# Substitutions in a nanobody against a Halorussus DUF2249 protein

The target was a DUF2249 domain-containing protein from Halorussus: MTGQTLDLRDVPPPERHPKVFDAFDELDSGEALTLVNDHDPKPLYYQMRTEVESFDADEYVVDKIGPDQFIATLRKE

The starting nanobody, numbered sequentially along its chain, was: EVQLVESGGGVVQPGGSLRLSCVASRINIRNHLMAWYRQTPGNQRDWLATILGNGSTSYADSVKGRFTVSRDNAKNTVYLQMNSLRPEDTALYYCRDFANNYWGQGTLVTVSS

All structures and binding outcomes here were predicted by computer, and none was measured.

## Trial 1: R26K/S58G

R26K/S58G was predicted to be neutral for binding, so the starting design remained the current lead. Position 26 in CDR1 had no stable contact with the target as either arginine or lysine. In CDR2, glycine removed the hydrogen bond from S58 to target Q69, which suggested that this bond contributed little.

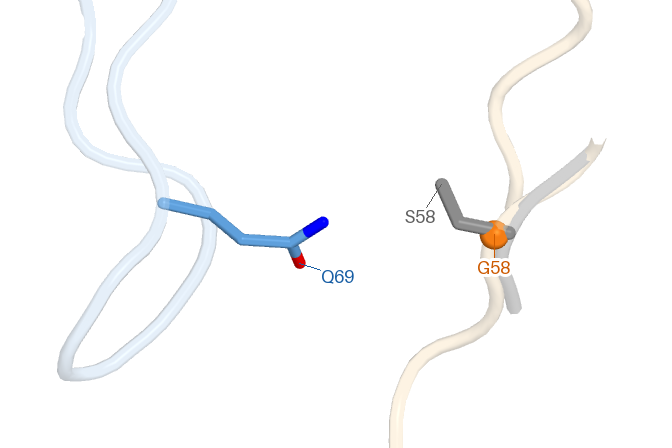
Binder S58G beside target Q69, with the old side chain in gray, the new one in orange and target residues in blue. Each close-up shows one of several predicted models, with close polar atoms joined by dashes; the text goes by what most predictions agree on, which may be fewer bonds.

## Trial 2: L52R/F98Q

With L52R/F98Q, predicted binding went down. In the current lead, L52 of CDR2 rested against target T5 and D7, while F98 of CDR3 lay on target I71 and hydrogen-bonded through its backbone to target T73. The variant could not be placed reliably, leaving its contacts unknown. Trading two hydrophobic side chains for polar ones may have cost packing, but their effects could not be separated.

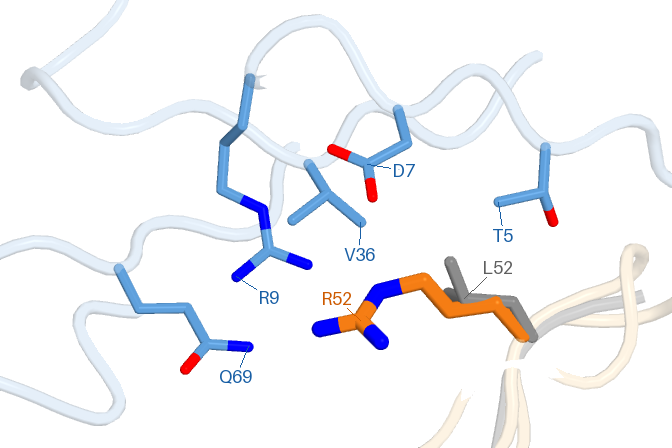
Binder L52R, with the variant overlaid on the earlier design's pose, near target T5, D7, R9, V36 and Q69.

## Trial 3: G53P

The bottom line on G53P was greatly improved predicted binding, and the variant became the current lead. G53 in CDR2 had made no lasting contact, whereas proline packed against T5 on a target strand. Proline also restricts the backbone far more than glycine does, so it may have steadied the loop as well.

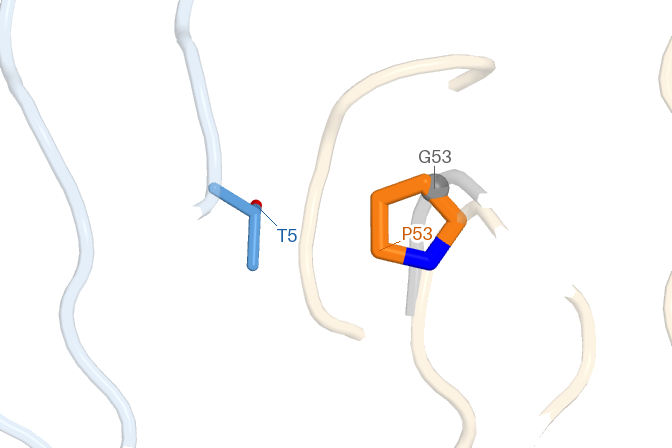
Binder G53P beside target T5.

## Trial 4: F98P

F98P was predicted to be highly unfavorable for binding. Proline kept both the packing against target I71 and the backbone hydrogen bond to target T73, so the contacts did not explain the drop. Its small ring may have covered the hydrophobic isoleucine less fully than phenylalanine had.

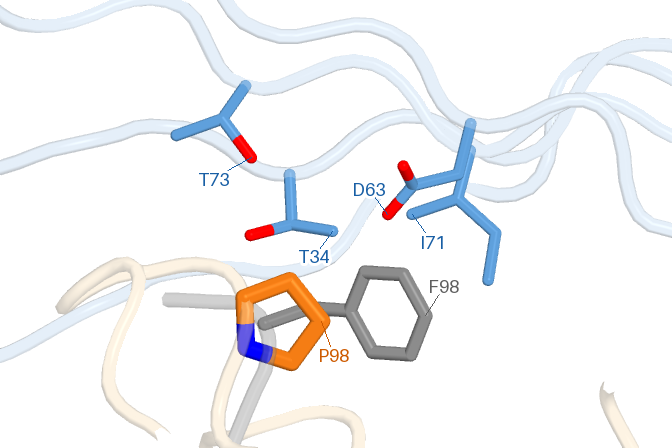
Binder F98P among target T34, D63, I71 and T73.

## Trial 5: L52R

With L52R alone, modelled binding fell sharply. In the current lead, L52 lay against target D7 and V36. Arginine formed a salt bridge with D7 but brought its positive charge close to target R9, and binder S58 lost its hydrogen bond to target Q69. Repulsion and lost packing probably outweighed the new ion pair, a reason to check the neighbors of any inviting charge.

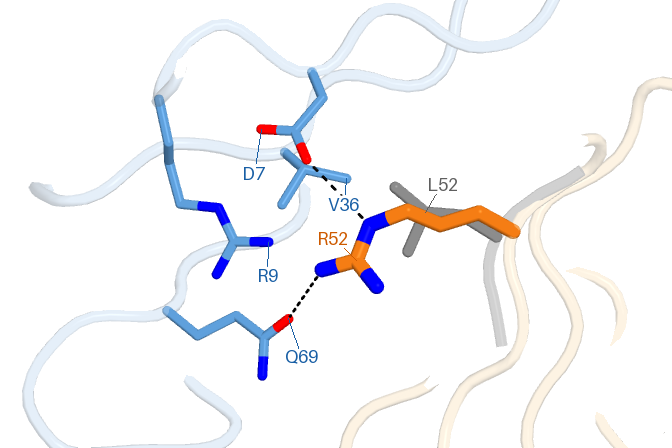
Binder L52R near target D7, R9, V36 and Q69.

## Trial 6: L33F

The verdict on L33F was poorer predicted binding. L33 in CDR1 had touched target T5, T34 and I71, with its backbone hydrogen-bonded to T5. Phenylalanine additionally reached target L35 and V36, but the backbone bonds to T5 from both this position and binder N31 disappeared. The bulky ring may have nudged CDR1 out of alignment with the target strand.

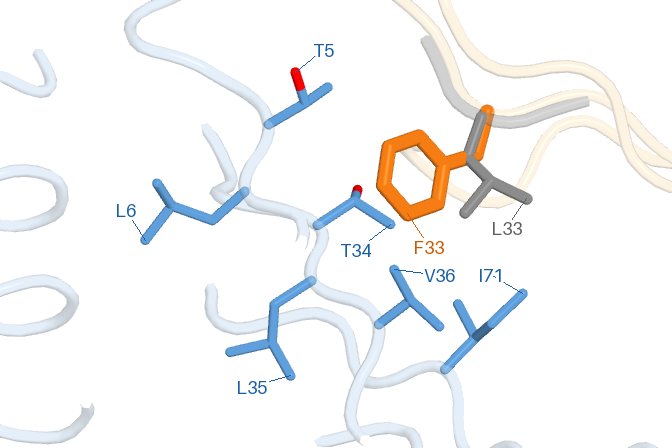
Binder L33F among target T5, L6, T34, L35, V36 and I71.

## Trial 7: F98Y

F98Y was neutral for computed binding and was not carried forward from this trial. Like phenylalanine, tyrosine sat on target I71 and made the backbone hydrogen bond to target T73. The aromatic ring was preserved, and the site seemed to accommodate the extra hydroxyl without benefiting from it.

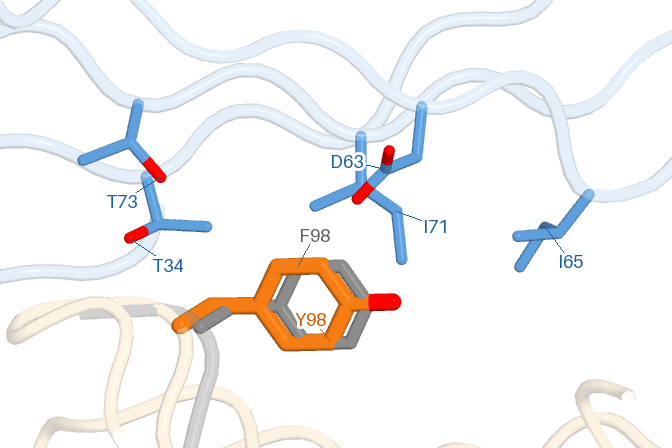
Binder F98Y among target T34, D63, I65, I71 and T73.

## Trial 8: F98T

With F98T, predicted binding went down steeply. Threonine still touched target I71 and kept the backbone bond to target T73, so the contacts again gave no explanation. Taken with the proline and tyrosine results, this suggested that position 98 needed a broad aromatic surface, and that merely reaching I71 was not enough.

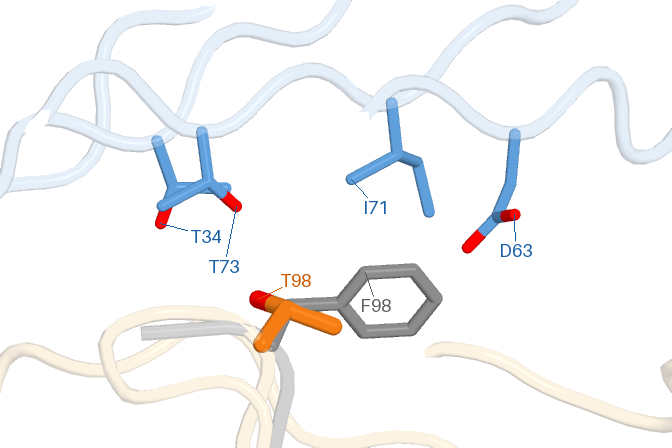
Binder F98T near target T34, D63, I71 and T73.

## Trial 9: R96N

The upshot of R96N was much poorer predicted binding. R96 in CDR3 had formed a salt bridge with target D63. Asparagine, shorter and uncharged, found no steady partner, and binder L33 also lost its packing against target T5. A long, positive side chain facing D63 therefore appeared to be an important anchor.

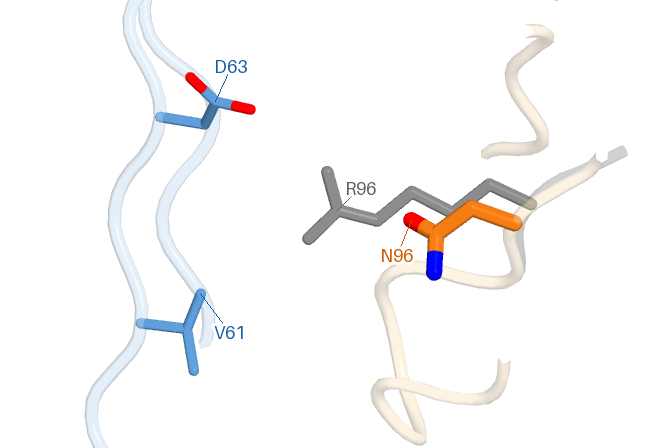
Binder R96N near target V61 and D63.

## Trial 10: S58D

S58D was predicted to be favorable for binding and joined G53P in the current lead. Serine had hydrogen-bonded to target Q69, while aspartate leaned against Q69 and formed a salt bridge with R9 in a target loop. Binder L33 also gained contact with target V36. The same positive charge that had seemed to repel arginine at binder position 52 now had a complementary partner, which likely explained the gain.

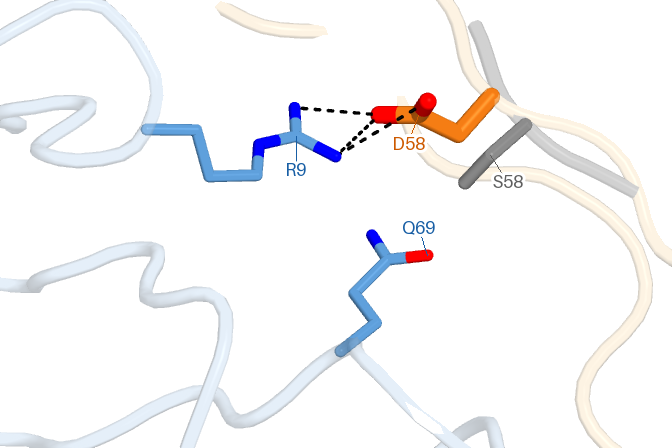
Binder S58D near target R9 and Q69.

## Trial 11: L33M

With L33M, computed binding dropped a long way. Methionine reproduced leucine's backbone hydrogen bond to target T5 and its packing against target T34, V36 and I71, leaving the loss unexplained by contacts. One possibility was that the longer, more flexible side chain fitted poorly in a space that had also disfavored phenylalanine.

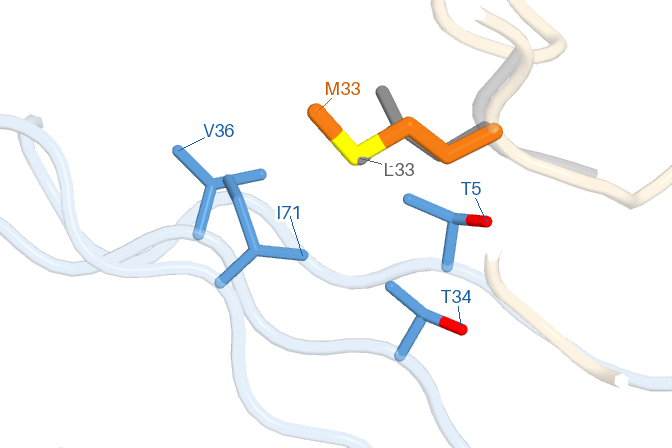
Binder L33M among target T5, T34, V36 and I71.

## Trial 12: N31T

The bottom line on N31T was improved predicted binding, and the substitution entered the current lead. N31 in CDR1 had offered only a hydrogen bond from its backbone to target T5. Threonine kept this, added a bond between the two backbones at T5, packed against target Q4 and hydrogen-bonded to the backbone of target G3.

Elsewhere, binder I27 met target M1, and binder H32 and N100 bonded to the backbones of target G3 and M1, respectively. Threonine's branched side chain favors an extended conformation, which may have helped CDR1 lie along the target's N-terminal strand.

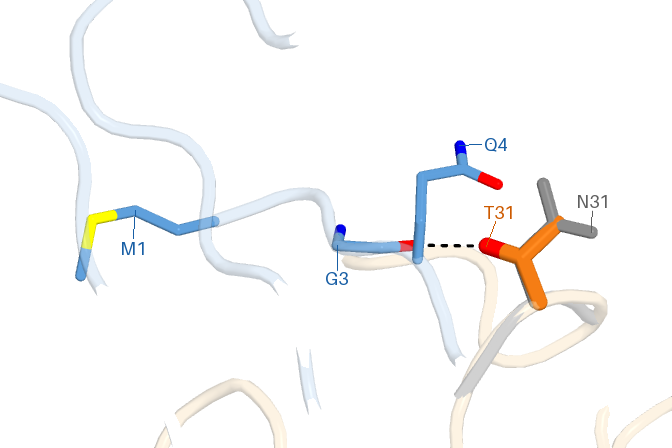
Binder N31T near target M1, G3 and Q4.

## Trial 13: P53N

P53N was strongly unfavorable for modelled binding. Asparagine only grazed target T5, where proline had packed. Although binder L33 picked up contact with T5, binder T31 lost its backbone pairing with that residue, and binder I27 and H32 came away from target M1 and T2. With both glycine and asparagine faring much worse, proline's rigid ring seemed to help seat the binder along this strand.

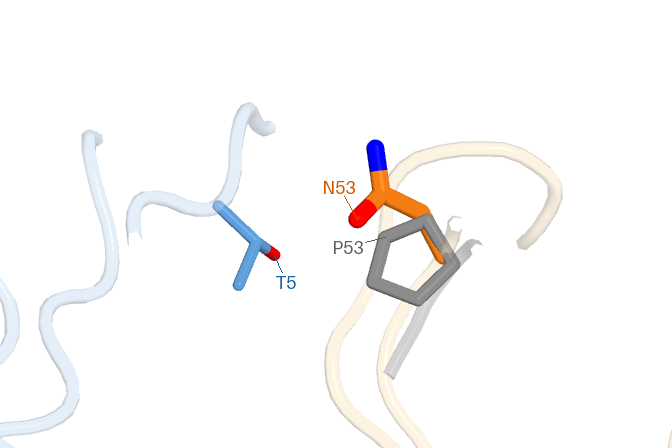
Binder P53N beside target T5.

## Trial 14: D58T

With D58T, predicted binding declined. Threonine still rested on target Q69 but had no charge to sustain the salt bridge with target R9. A new contact between binder L33 and target T5 did not compensate, pointing to charge as aspartate's useful feature.

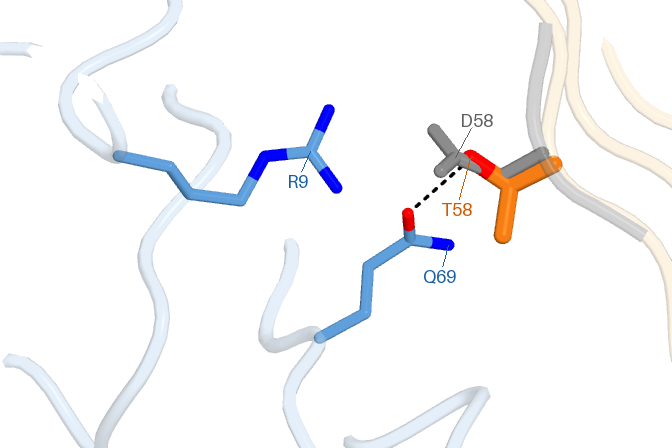
Binder D58T near target R9 and Q69.

## Trial 15: L33A/F98Y

The net result of L33A/F98Y was essentially unaffected predicted binding, and the current lead stayed as it was. A33 kept the backbone bond to target T5 but gave up leucine's packing against target T34, V36 and I71, while Y98 made the same contacts as phenylalanine. Binder L52 gained contact with target V36, binder D58 hydrogen-bonded to target Q69, and binder I27 left target M1.

Position 33 seemed to tolerate a smaller side chain better than a longer or bulkier one. Alanine was never tried alone, however, so tyrosine may have masked a cost.

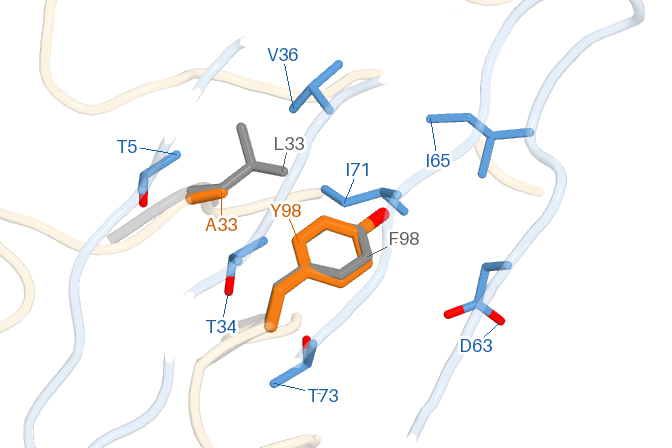
Binder L33A/F98Y among target T5, T34, V36, D63, I65, I71 and T73.

## Trial 16: D58S

D58S, a return to the starting residue, was predicted to be unfavorable for binding. Serine recovered its hydrogen bond to target Q69 at the expense of the salt bridge with target R9, and binder L33 traded packing against target V36 for target T5. As with threonine, a neutral hydroxyl appeared unable to replace the carboxylate.

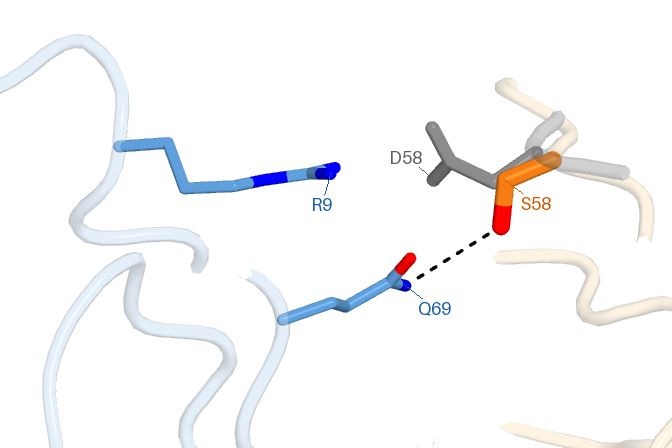
Binder D58S near target R9 and Q69.

## Trial 17: I27F/F98Y

With I27F/F98Y, predicted binding went up, and both substitutions entered the current lead. In CDR1, F27 only brushed target M1, against which isoleucine had packed. Y98 kept the contacts with target I71 and T73 and also lay against target T34. That broader packing may have helped, but F98Y alone had been neutral in an earlier lead and I27F was never tried alone, so neither could be given the credit.

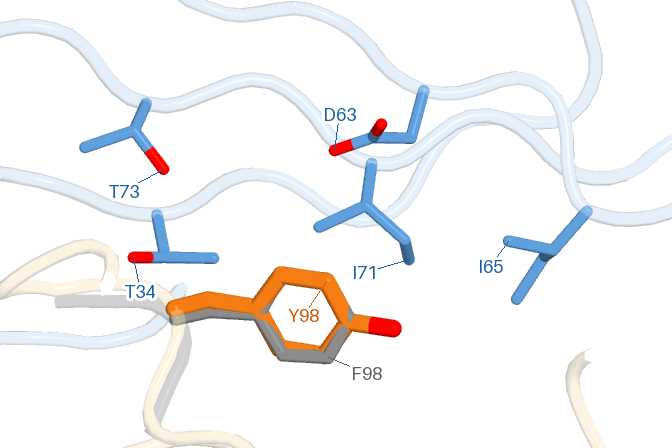
Binder F98Y among target T34, D63, I65, I71 and T73.

## Trial 18: F27Y/R96T

The verdict on F27Y/R96T was far poorer predicted binding. Neither new residue held a contact with the target, and the salt bridge to target D63 vanished. Binder T31 lost its packing against target Q4 and its backbone pairing with target T5, and binder H32 left target T2. New contacts from binder W47 to target G66 and from binder T50 to target Q69 did not make up for this. Given the R96N result, the missing salt bridge was the likelier cause, though F27Y may have contributed.

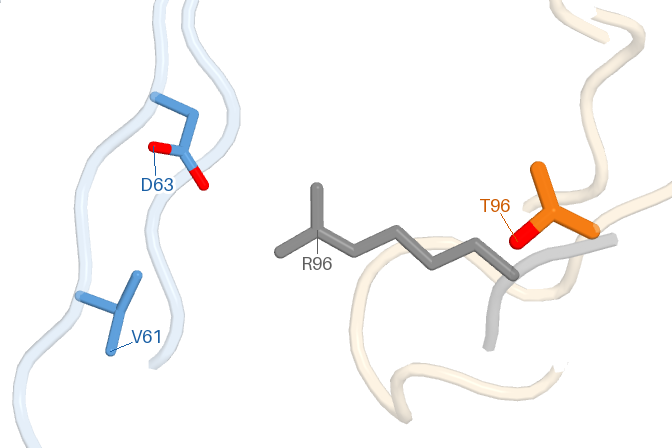
Binder R96T near target V61 and D63.

## The final design and what the target wants

The best design overall came from trial 17 and carried I27F/N31T/G53P/S58D/F98Y. It had a confidently modelled interface and was predicted to bind far better than the starting nanobody.

Its sequence was: EVQLVESGGGVVQPGGSLRLSCVASRFNIRTHLMAWYRQTPGNQRDWLATILPNGSTDYADSVKGRFTVSRDNAKNTVYLQMNSLRPEDTALYYCRDYANNYWGQGTLVTVSS

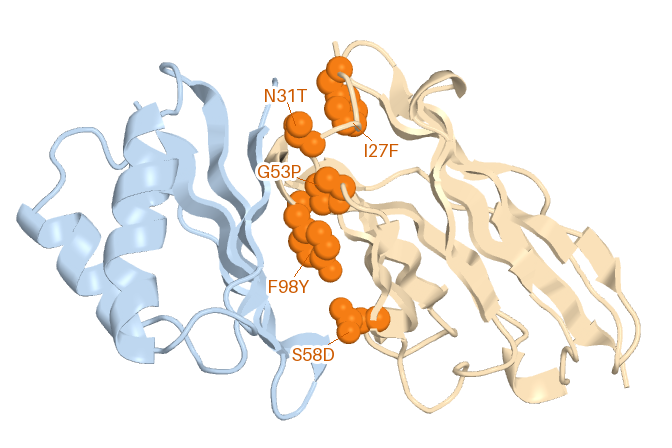
The whole final complex, with the target in pale blue, the binder in pale orange and the side chains that differ from the start as orange spheres.

The predictions favored a binder that followed the target's N-terminal strand closely. Threonine at binder position 31 and a rigid proline at 53 suited the target stretch from G3 to T5, supported by hydrogen bonds from binder H32, N100 and the L33 backbone. They also favored two charge pairs, with aspartate at 58 facing target R9 and arginine at 96 facing target D63.

For packing, the predictions preferred an aromatic ring at binder position 98 over target I71, and leucine at 33 and 52, although alanine at 33 was tolerated alongside Y98. Binder framework residue W47 against target I65 and the backbone bond from binder A99 to target R75 completed the interface, but neither position was varied.

The changes to avoid, by these predictions, were a positive charge at 52 near target R9, a longer or bulkier side chain at 33, a small nonaromatic residue at 98, and removal of the proline at 53 or the charge at 58 or 96.